# Swapping side chains on a nanobody against a putative DNA helicase

The target, from a putative DNA helicase of Bacillales: MSKQSIVTQQFFKDLFQLSKKEQKQVAKTIKLMEQDITHPSLNCHAVKGTPYHEVYVNMDIRIIFEFNEDLYVLFRAVHHDMLDRL

The starting nanobody, numbered sequentially along its chain: QVQLQESGGGLVQAGGSLKLSCTASGLTFRIYVMGWFRQIARKKREFVASIRPYDGSTNYLDSVKGRFIISRDDAKNTLYLQMNSLKPEDTAVYYCAAGLGDGVLYAEDEYDYWGQGTQVTVSS

A model of the two together, with the target as the first chain:
């Protein structure tokens, strides 16, 4: 069962800082999330100590999001090492 | 896999109105800048209008400001162009386009996906 997503201003800022190739990878990942959040390649899991979840875009890039009723709210699209600094 | 499909083109008298639609599939519509371009015979495609994701801000070719209204419905993955007060010089093939980027995206090479176009003909 598919869900729709909405995005935040910070997500768009993150997206624009990625390369064009990485932006396209993020776009494909959002589409997969909306089709099937349980797809193994997403590796969806909770972020400990927060109300957020994350999925893998690739080995390096993560999408940080929250469930909101029937929607995903996308907050961040960042390189993995940026998460260690938060 | 990504498809943009325009509809709503046709023949109309000068002063008339048409509403174009563009239905998108195979992409996450809500993160794309959506745009309309037009091509008059034997000329390069020219920018007509764009609408940004998120804040919905719009930009228009000067000659269509006040007459054309771009809008988007992210729930339906559909882009619209309401064309009012049409003039013969608006006659063209109109193309829907989608691109990623932080801005208006005026240049056609900034758009990654394109529809096949719909003909708009404005008779004098």
């Amino acid at each position: 069962m598919s869900k729709q997503s909405i995005v935040t201003q910070q997500f768009f800022k993150d997206l624009f800082q990625l390369s064009k190739k990485e932006q396209k990878q993020v776009a494909k990942t959002i589409k997969l999330m909306e089709q099937d959040i349980t797809h193994p390649s997403l590796n969806c899991h909770a972020v400990k100590g927060t109300p957020y979840h994350e999925v893998y875009v690739n080995m390096d890039i993560r999408i940080i999001f929250e469930f909101n009723e029937d929607l995903y709210v996308l907050f961040r699209a960042v390189h993995h090492d940026m998460l260690d600094r938060l | 896999q990504v498809q943009l499909q325009e509809s709503g083109g046709g023949l109309v008298q000068a002063g008339g109105s048409l509403k174009l639609s563009c239905t998108a599939s195979g992409l996450t519509f809500r993160i794309y800048v959506m745009g309309w371009f037009r091509q008059i015979a034997r000329k390069k495609r020219e920018f007509v209008a764009s609408i940004r994701p998120y804040d919905g801000s719009t930009n228009y070719l000067d000659s269509v400001k006040g007459r054309f209204i771009i809008s988007r419905d992210d729930a339906k993955n559909t882009l619209y162009l309401q064309m009012n007060s049409l003039k013969p010089e608006d006659t063209a093939v109109y193309y829907c386009a989608a691109g990623l980027g932080d801005g208006v995206l005026y240049a056609e090479d900034e758009y990654d996906y394109w529809g096949q176009g719909t003909q708009v003909t404005v008779s004098s």

Every structure and binding outcome here is computed, not measured.

## 1. D112Y

The binder's D112, in CDR3, forms salt bridges with the target's K20 and K24. With D112Y applied, predicted binding is greatly reduced. The variant has no reliable placement on the target, probably because neutral tyrosine cannot replace an acid's attraction to lysines.

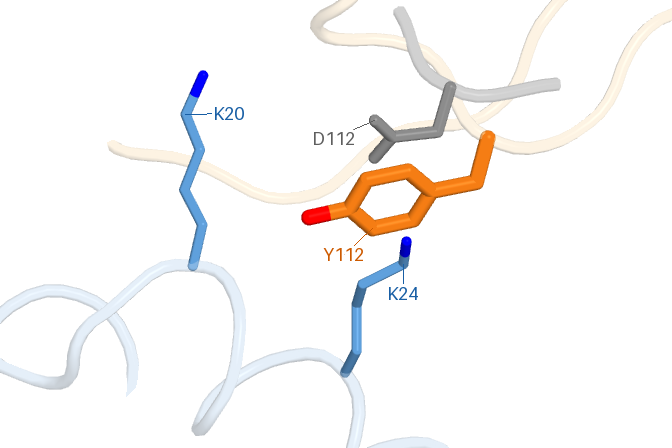
D112Y beside target K20 and K24, with the old side chain gray, the new one orange and target residues blue. These views use one predicted model apiece and draw its polar contacts as dashes; only those that persist from model to model count as bonds in the text.

## 2. G26R, Y54N and D102L

The backbone of binder G26 hydrogen-bonds to target K31, Y54 rests against target T8, Q9 and F12, and D102 lies against target F16. Together, these swaps are predicted to reduce affinity sharply. No dependable complex emerges, and the blame cannot be divided.

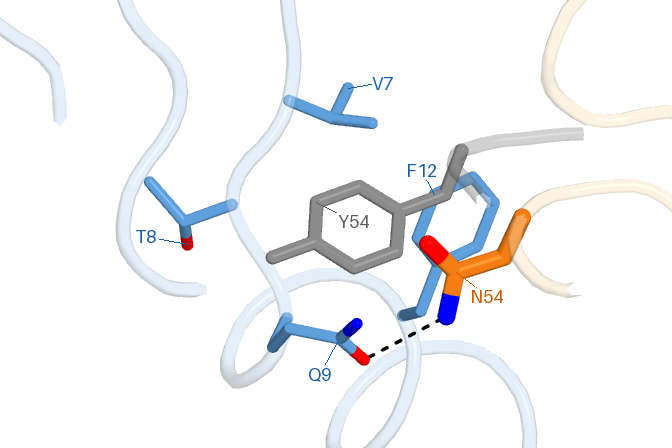
Y54N near target V7, T8, Q9 and F12.

## 3. P53W and D102Y

Binder P53 and D102 touch the target's F12 and F16, respectively. Next to the working design, this variant is expected to bind far worse. Its position is uncertain; large rings may crowd the phenylalanines, or the CDR2 loop may need proline's rigidity.

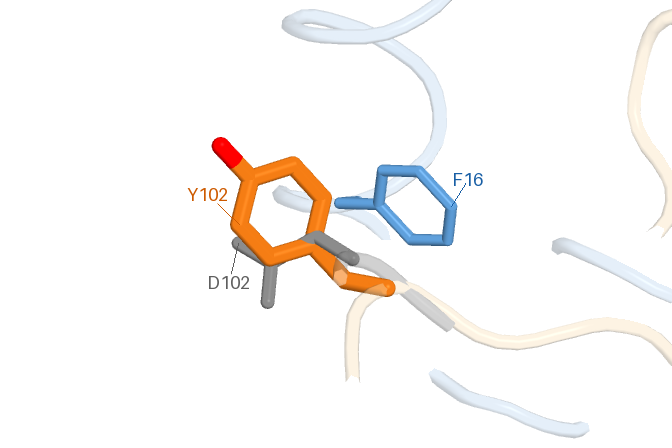
D102Y near target F16.

## 4. P53M, Y54V and L100N

Binder P53 and Y54 share target F12, while L100 lies along target Q23 and K24 and hydrogen-bonds to K20 through its backbone. The prediction suggests these swaps leave affinity much lower. With CDR2 and CDR3 both altered and no trustworthy complex, the cause stays open.

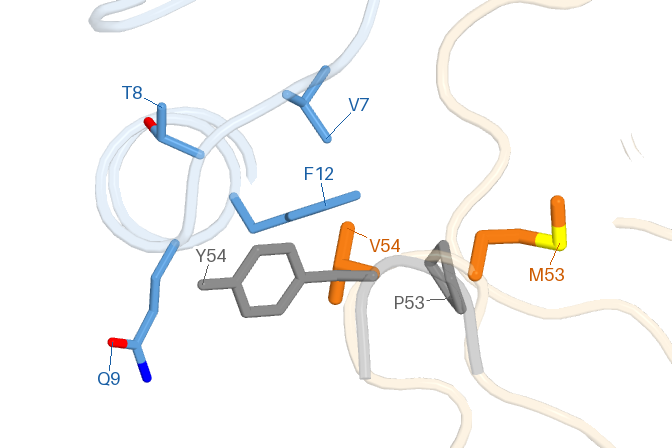
Y54V and P53M, overlaid on the earlier pose, near target V7, T8, Q9 and F12.

## 5. G26L, T28R and G101L

Binder G26 bonds to target K31, T28 hydrogen-bonds to the backbone of target A27 and touches I30, and G101 grazes target F16 and Q23. The computed verdict: greatly worsened. The binder finds no clear seat, perhaps partly because arginine brings positive charge near target K31.

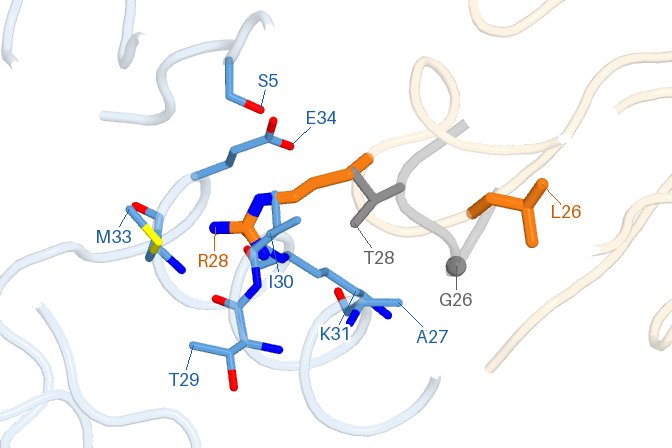
T28R and G26L, overlaid on the earlier pose, near target S5, A27, I30, K31 and E34.

## 6. T28Y and G101W

Binder T28 sits against target A27 and I30, and G101 skims target F16 and Q23. With these swaps, the modelled binder holds the target about as firmly.

Y28 hydrogen-bonds to target S5 and spreads across V7, A27, I30 and K31, while W101 meets target F16. However, the bond to A27 disappears, as do binder G26's bond to K31 and D102's contact with F16. Gains and losses seem to cancel, and neither swap is kept.

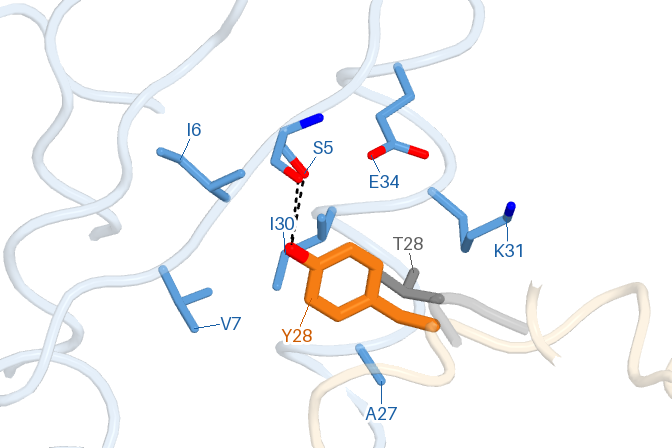
T28Y among target S5, V7, A27, I30 and K31.

## 7. D102G

Binder D102 leans on target F16. With D102G applied, predicted binding is roughly maintained. Glycine only brushes F16, but binder R30 gains a salt bridge to target E34, and binder G101 a backbone hydrogen bond to target Q23. These may offset the loss. The working design is still the starting sequence.

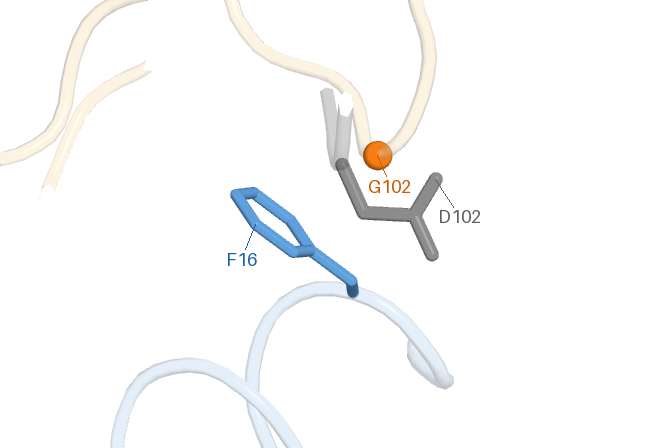
D102G beside target F16.

## 8. G26Y and R30H

Binder G26 bonds to target K31, while R30 hydrogen-bonds to the backbone of target S5 and lies along S5 and I6. In the modelled complex, this pair enhances affinity, and it enters the working design.

H30 hydrogen-bonds to S5 and reaches target V7. Y26 only grazes target K31 and Q35, and binder L27 takes over the backbone bond to K31. A compact polar ring may suit this short target strand better than a long arginine, though neither swap is tested alone.

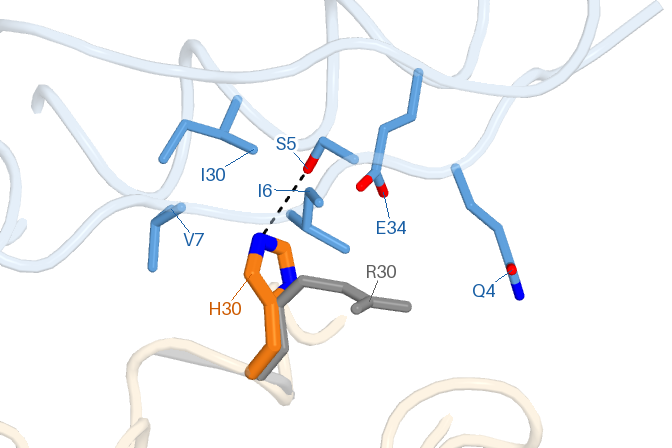
R30H near target S5, I6 and V7.

## 9. D102G with Y26 and H30

In the updated working design, binder D102 still contacts target F16. Next to that design, the D102G variant is predicted to bind worse and is dropped. Glycine again hardly reaches F16, and this time no new contacts appear. With R30 gone, its salt bridge cannot compensate, which may explain why the same swap fares differently.

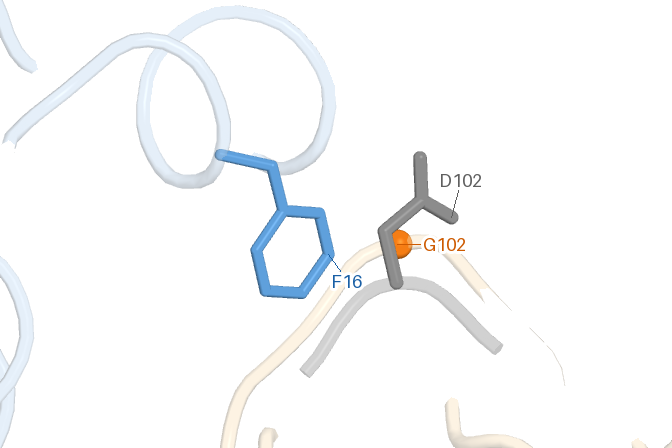
D102G next to target F16.

## 10. G101R

Binder G101 makes only glancing contact with target F16. The prediction indicates that G101R leaves affinity far lower, with no settled binding position. Tryptophan was tolerated here alongside T28Y, so positive charge near target K20 is a likelier problem than size alone.

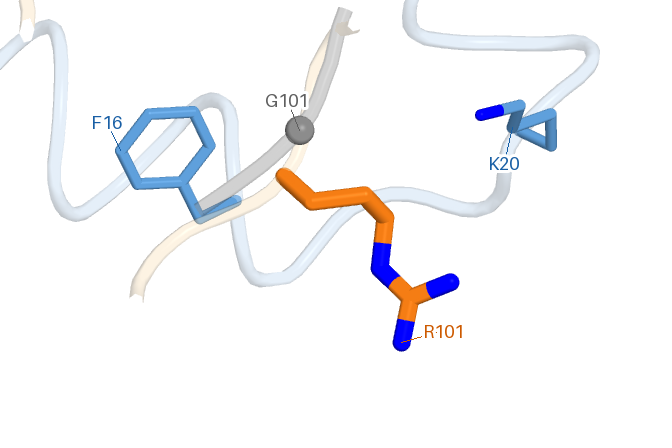
G101R near target F16 and K20.

## 11. Y54F and G101N

Binder Y54 covers target T8, Q9 and F12, and G101 sits at the edge of target F16. The predicted verdict: much worsened. F54 touches target V7, T8 and Q9 but loses F12, while N101 only skims target F16 and K20. Leaving F12 may be costly, but either swap could be responsible.

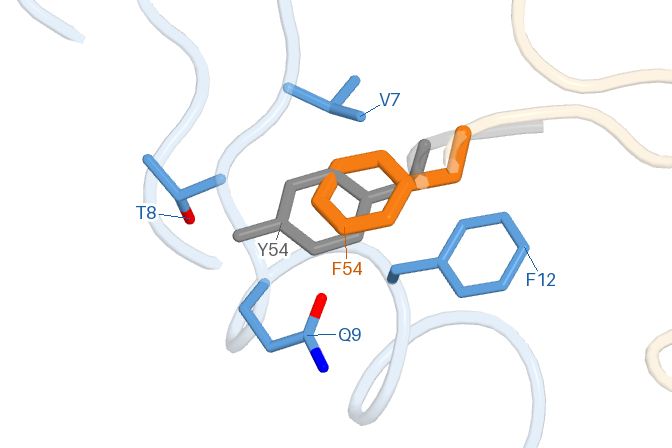
Y54F near target V7, T8, Q9 and F12.

## 12. Y54D

Binder Y54 again starts against target T8, Q9 and F12. With Y54D, the binder is predicted to hold the target more firmly, and the swap joins the working design.

D54 keeps F12, reaches target F16 and makes a backbone hydrogen bond to Q9. It forms no salt bridge, so the gain plausibly comes from CDR2 settling differently without the bulky ring. The similarly small asparagine and valine fared badly, but only appeared with other swaps.

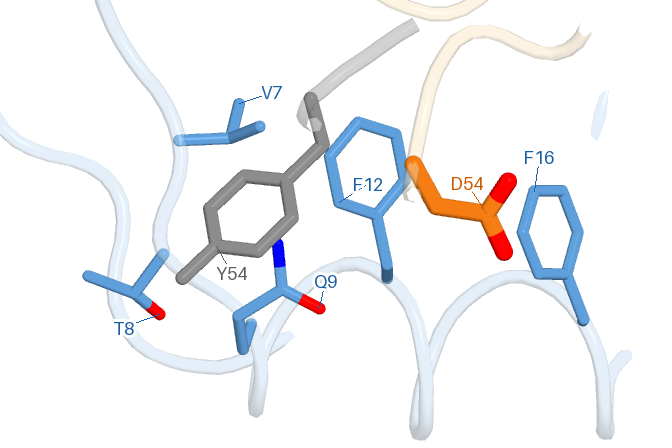
Y54D near target Q9, F12 and F16.

## 13. I31V and Y32I

Binder I31 nestles among target V7, F12, L15, A27 and I30, and Y32 touches target A27. With both swaps applied, computed binding is greatly reduced, and no convincing complex forms. Valine, one carbon shorter, may underfill this hydrophobic patch, though losing the tyrosine could matter too.

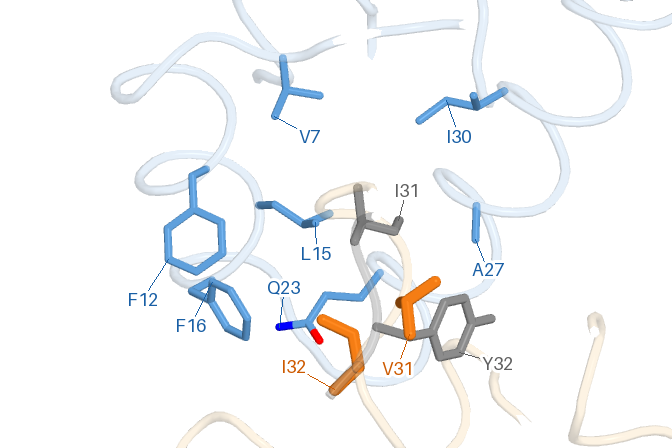
I31V and Y32I near target V7, F12, L15, A27 and I30.

## 14. L100N

Binder L100 lies along target K20, Q23 and K24, with a backbone hydrogen bond to K20. L100N is predicted to be a strongly affinity-reducing change, leaving the binder's placement unresolved. Asparagine could still offer that backbone bond, so the likely loss is leucine's nonpolar contact with the carbon stems of these long side chains.

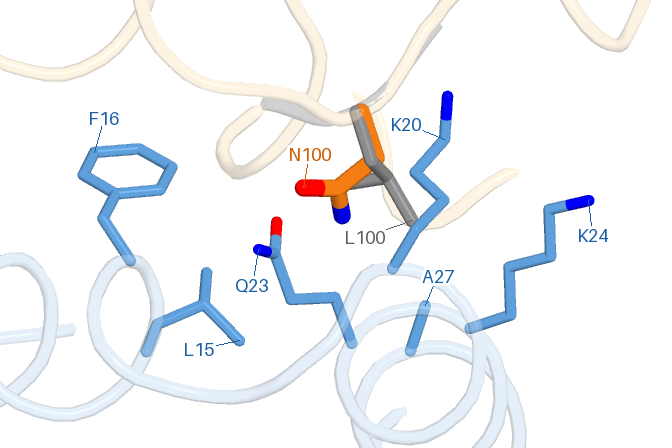
L100N, overlaid on the earlier pose, near target K20, Q23 and K24.

## 15. T28V, G101N and E110W

Binder T28 hydrogen-bonds to the backbone of target A27, G101 brushes target F16 and Q23, and E110 has a backbone hydrogen bond to target K20. Compared with the working design, the variant is expected to bind far worse. It has no reliable placement. Removing threonine's hydroxyl or an acid near K20 could each contribute, as could N101.

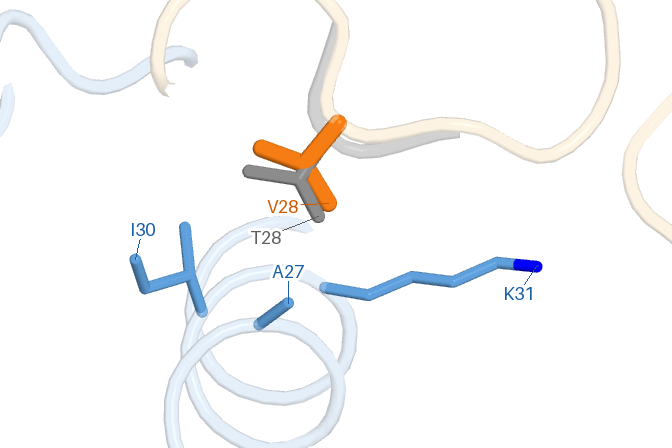
T28V near target A27, I30 and K31.

## 16. V33T, Y106T and D112E

Binder V33 and Y106 have no consistent contact with the target, while D112 now forms a salt bridge with target K24 alone. Modelling suggests these swaps leave affinity higher, and all are carried forward.

E112 keeps the salt bridge and also nestles against K24, although binder E110 loses its bond to target K20. Glutamate's extra reach is a plausible explanation. The threonines stay clear of the target but could help indirectly, so the credit is shared.

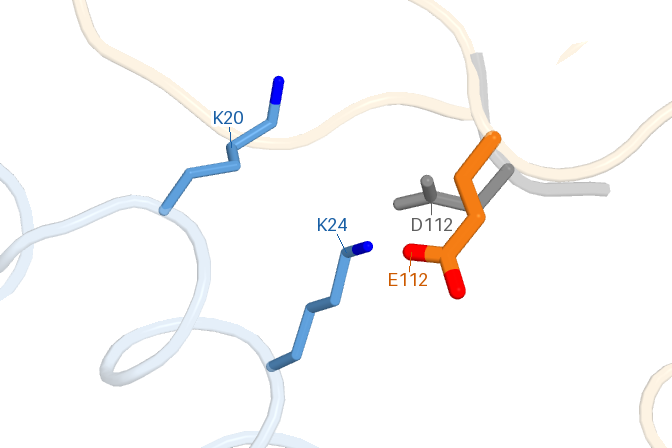
D112E near target K20 and K24.

## 17. H30T, I31L and D54Y

Binder H30 engages target S5 and V7, I31 fills the hydrophobic patch, and D54 meets target Q9, F12 and F16. The modelled verdict: greatly worsened.

T30 bonds to the S5 backbone and shifts to target I6, L31 loses target V7 and F12, and Y54 gives up F16 and the Q9 bond. Binder T28 and N77 gain hydrogen bonds to target E34 and Q4, but those to target A27 and K31 vanish. CDR1 appears to slip, and the new bonds apparently cannot compensate.

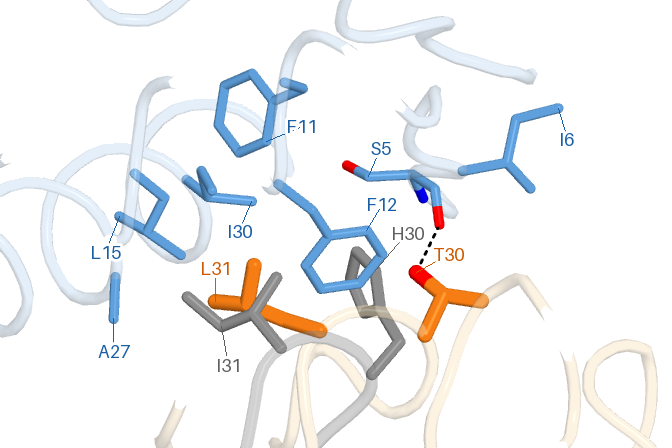
I31L and H30T near target S5, I6, F12, L15, A27 and I30.

## What this target wants

The best design is variant 16, carrying G26Y, R30H, V33T, Y54D, Y106T and D112E. It is predicted to bind far better than the start, with a confidently modelled interface.

Its sequence: QVQLQESGGGLVQAGGSLKLSCTASYLTFHIYTMGWFRQIARKKREFVASIRPDDGSTNYLDSVKGRFIISRDDAKNTLYLQMNSLKPEDTAVYYCAAGLGDGVLTAEDEYEYWGQGTQVTVSS

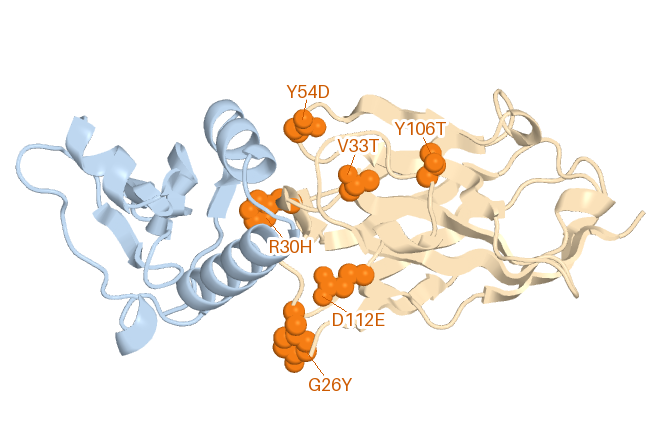
The final complex, with the target pale blue, the binder pale orange and side chains that differ from the start as orange spheres.

The predictions favor a close hydrophobic fit from binder I31 against target V7, F12, L15, A27 and I30. Beside it, binder T28 and H30 supply compact hydrogen-bonding side chains for target A27 and S5, Y32 rests on A27, and L27's backbone holds target K31. In CDR2, they favor keeping P53 and placing a short aspartate at 54, against target F12 and F16. In CDR3, they favor nonpolar L100 along target K20, Q23 and K24, D102 against F16, and an acid at 112 for K24.

The clearest things to avoid, each predicted to hurt on its own, are tyrosine at binder position 112, asparagine at 100, arginine at 101 and, in the improved design, glycine at 102. Swaps at 31 and 53 also look risky, though they were only tried in combination.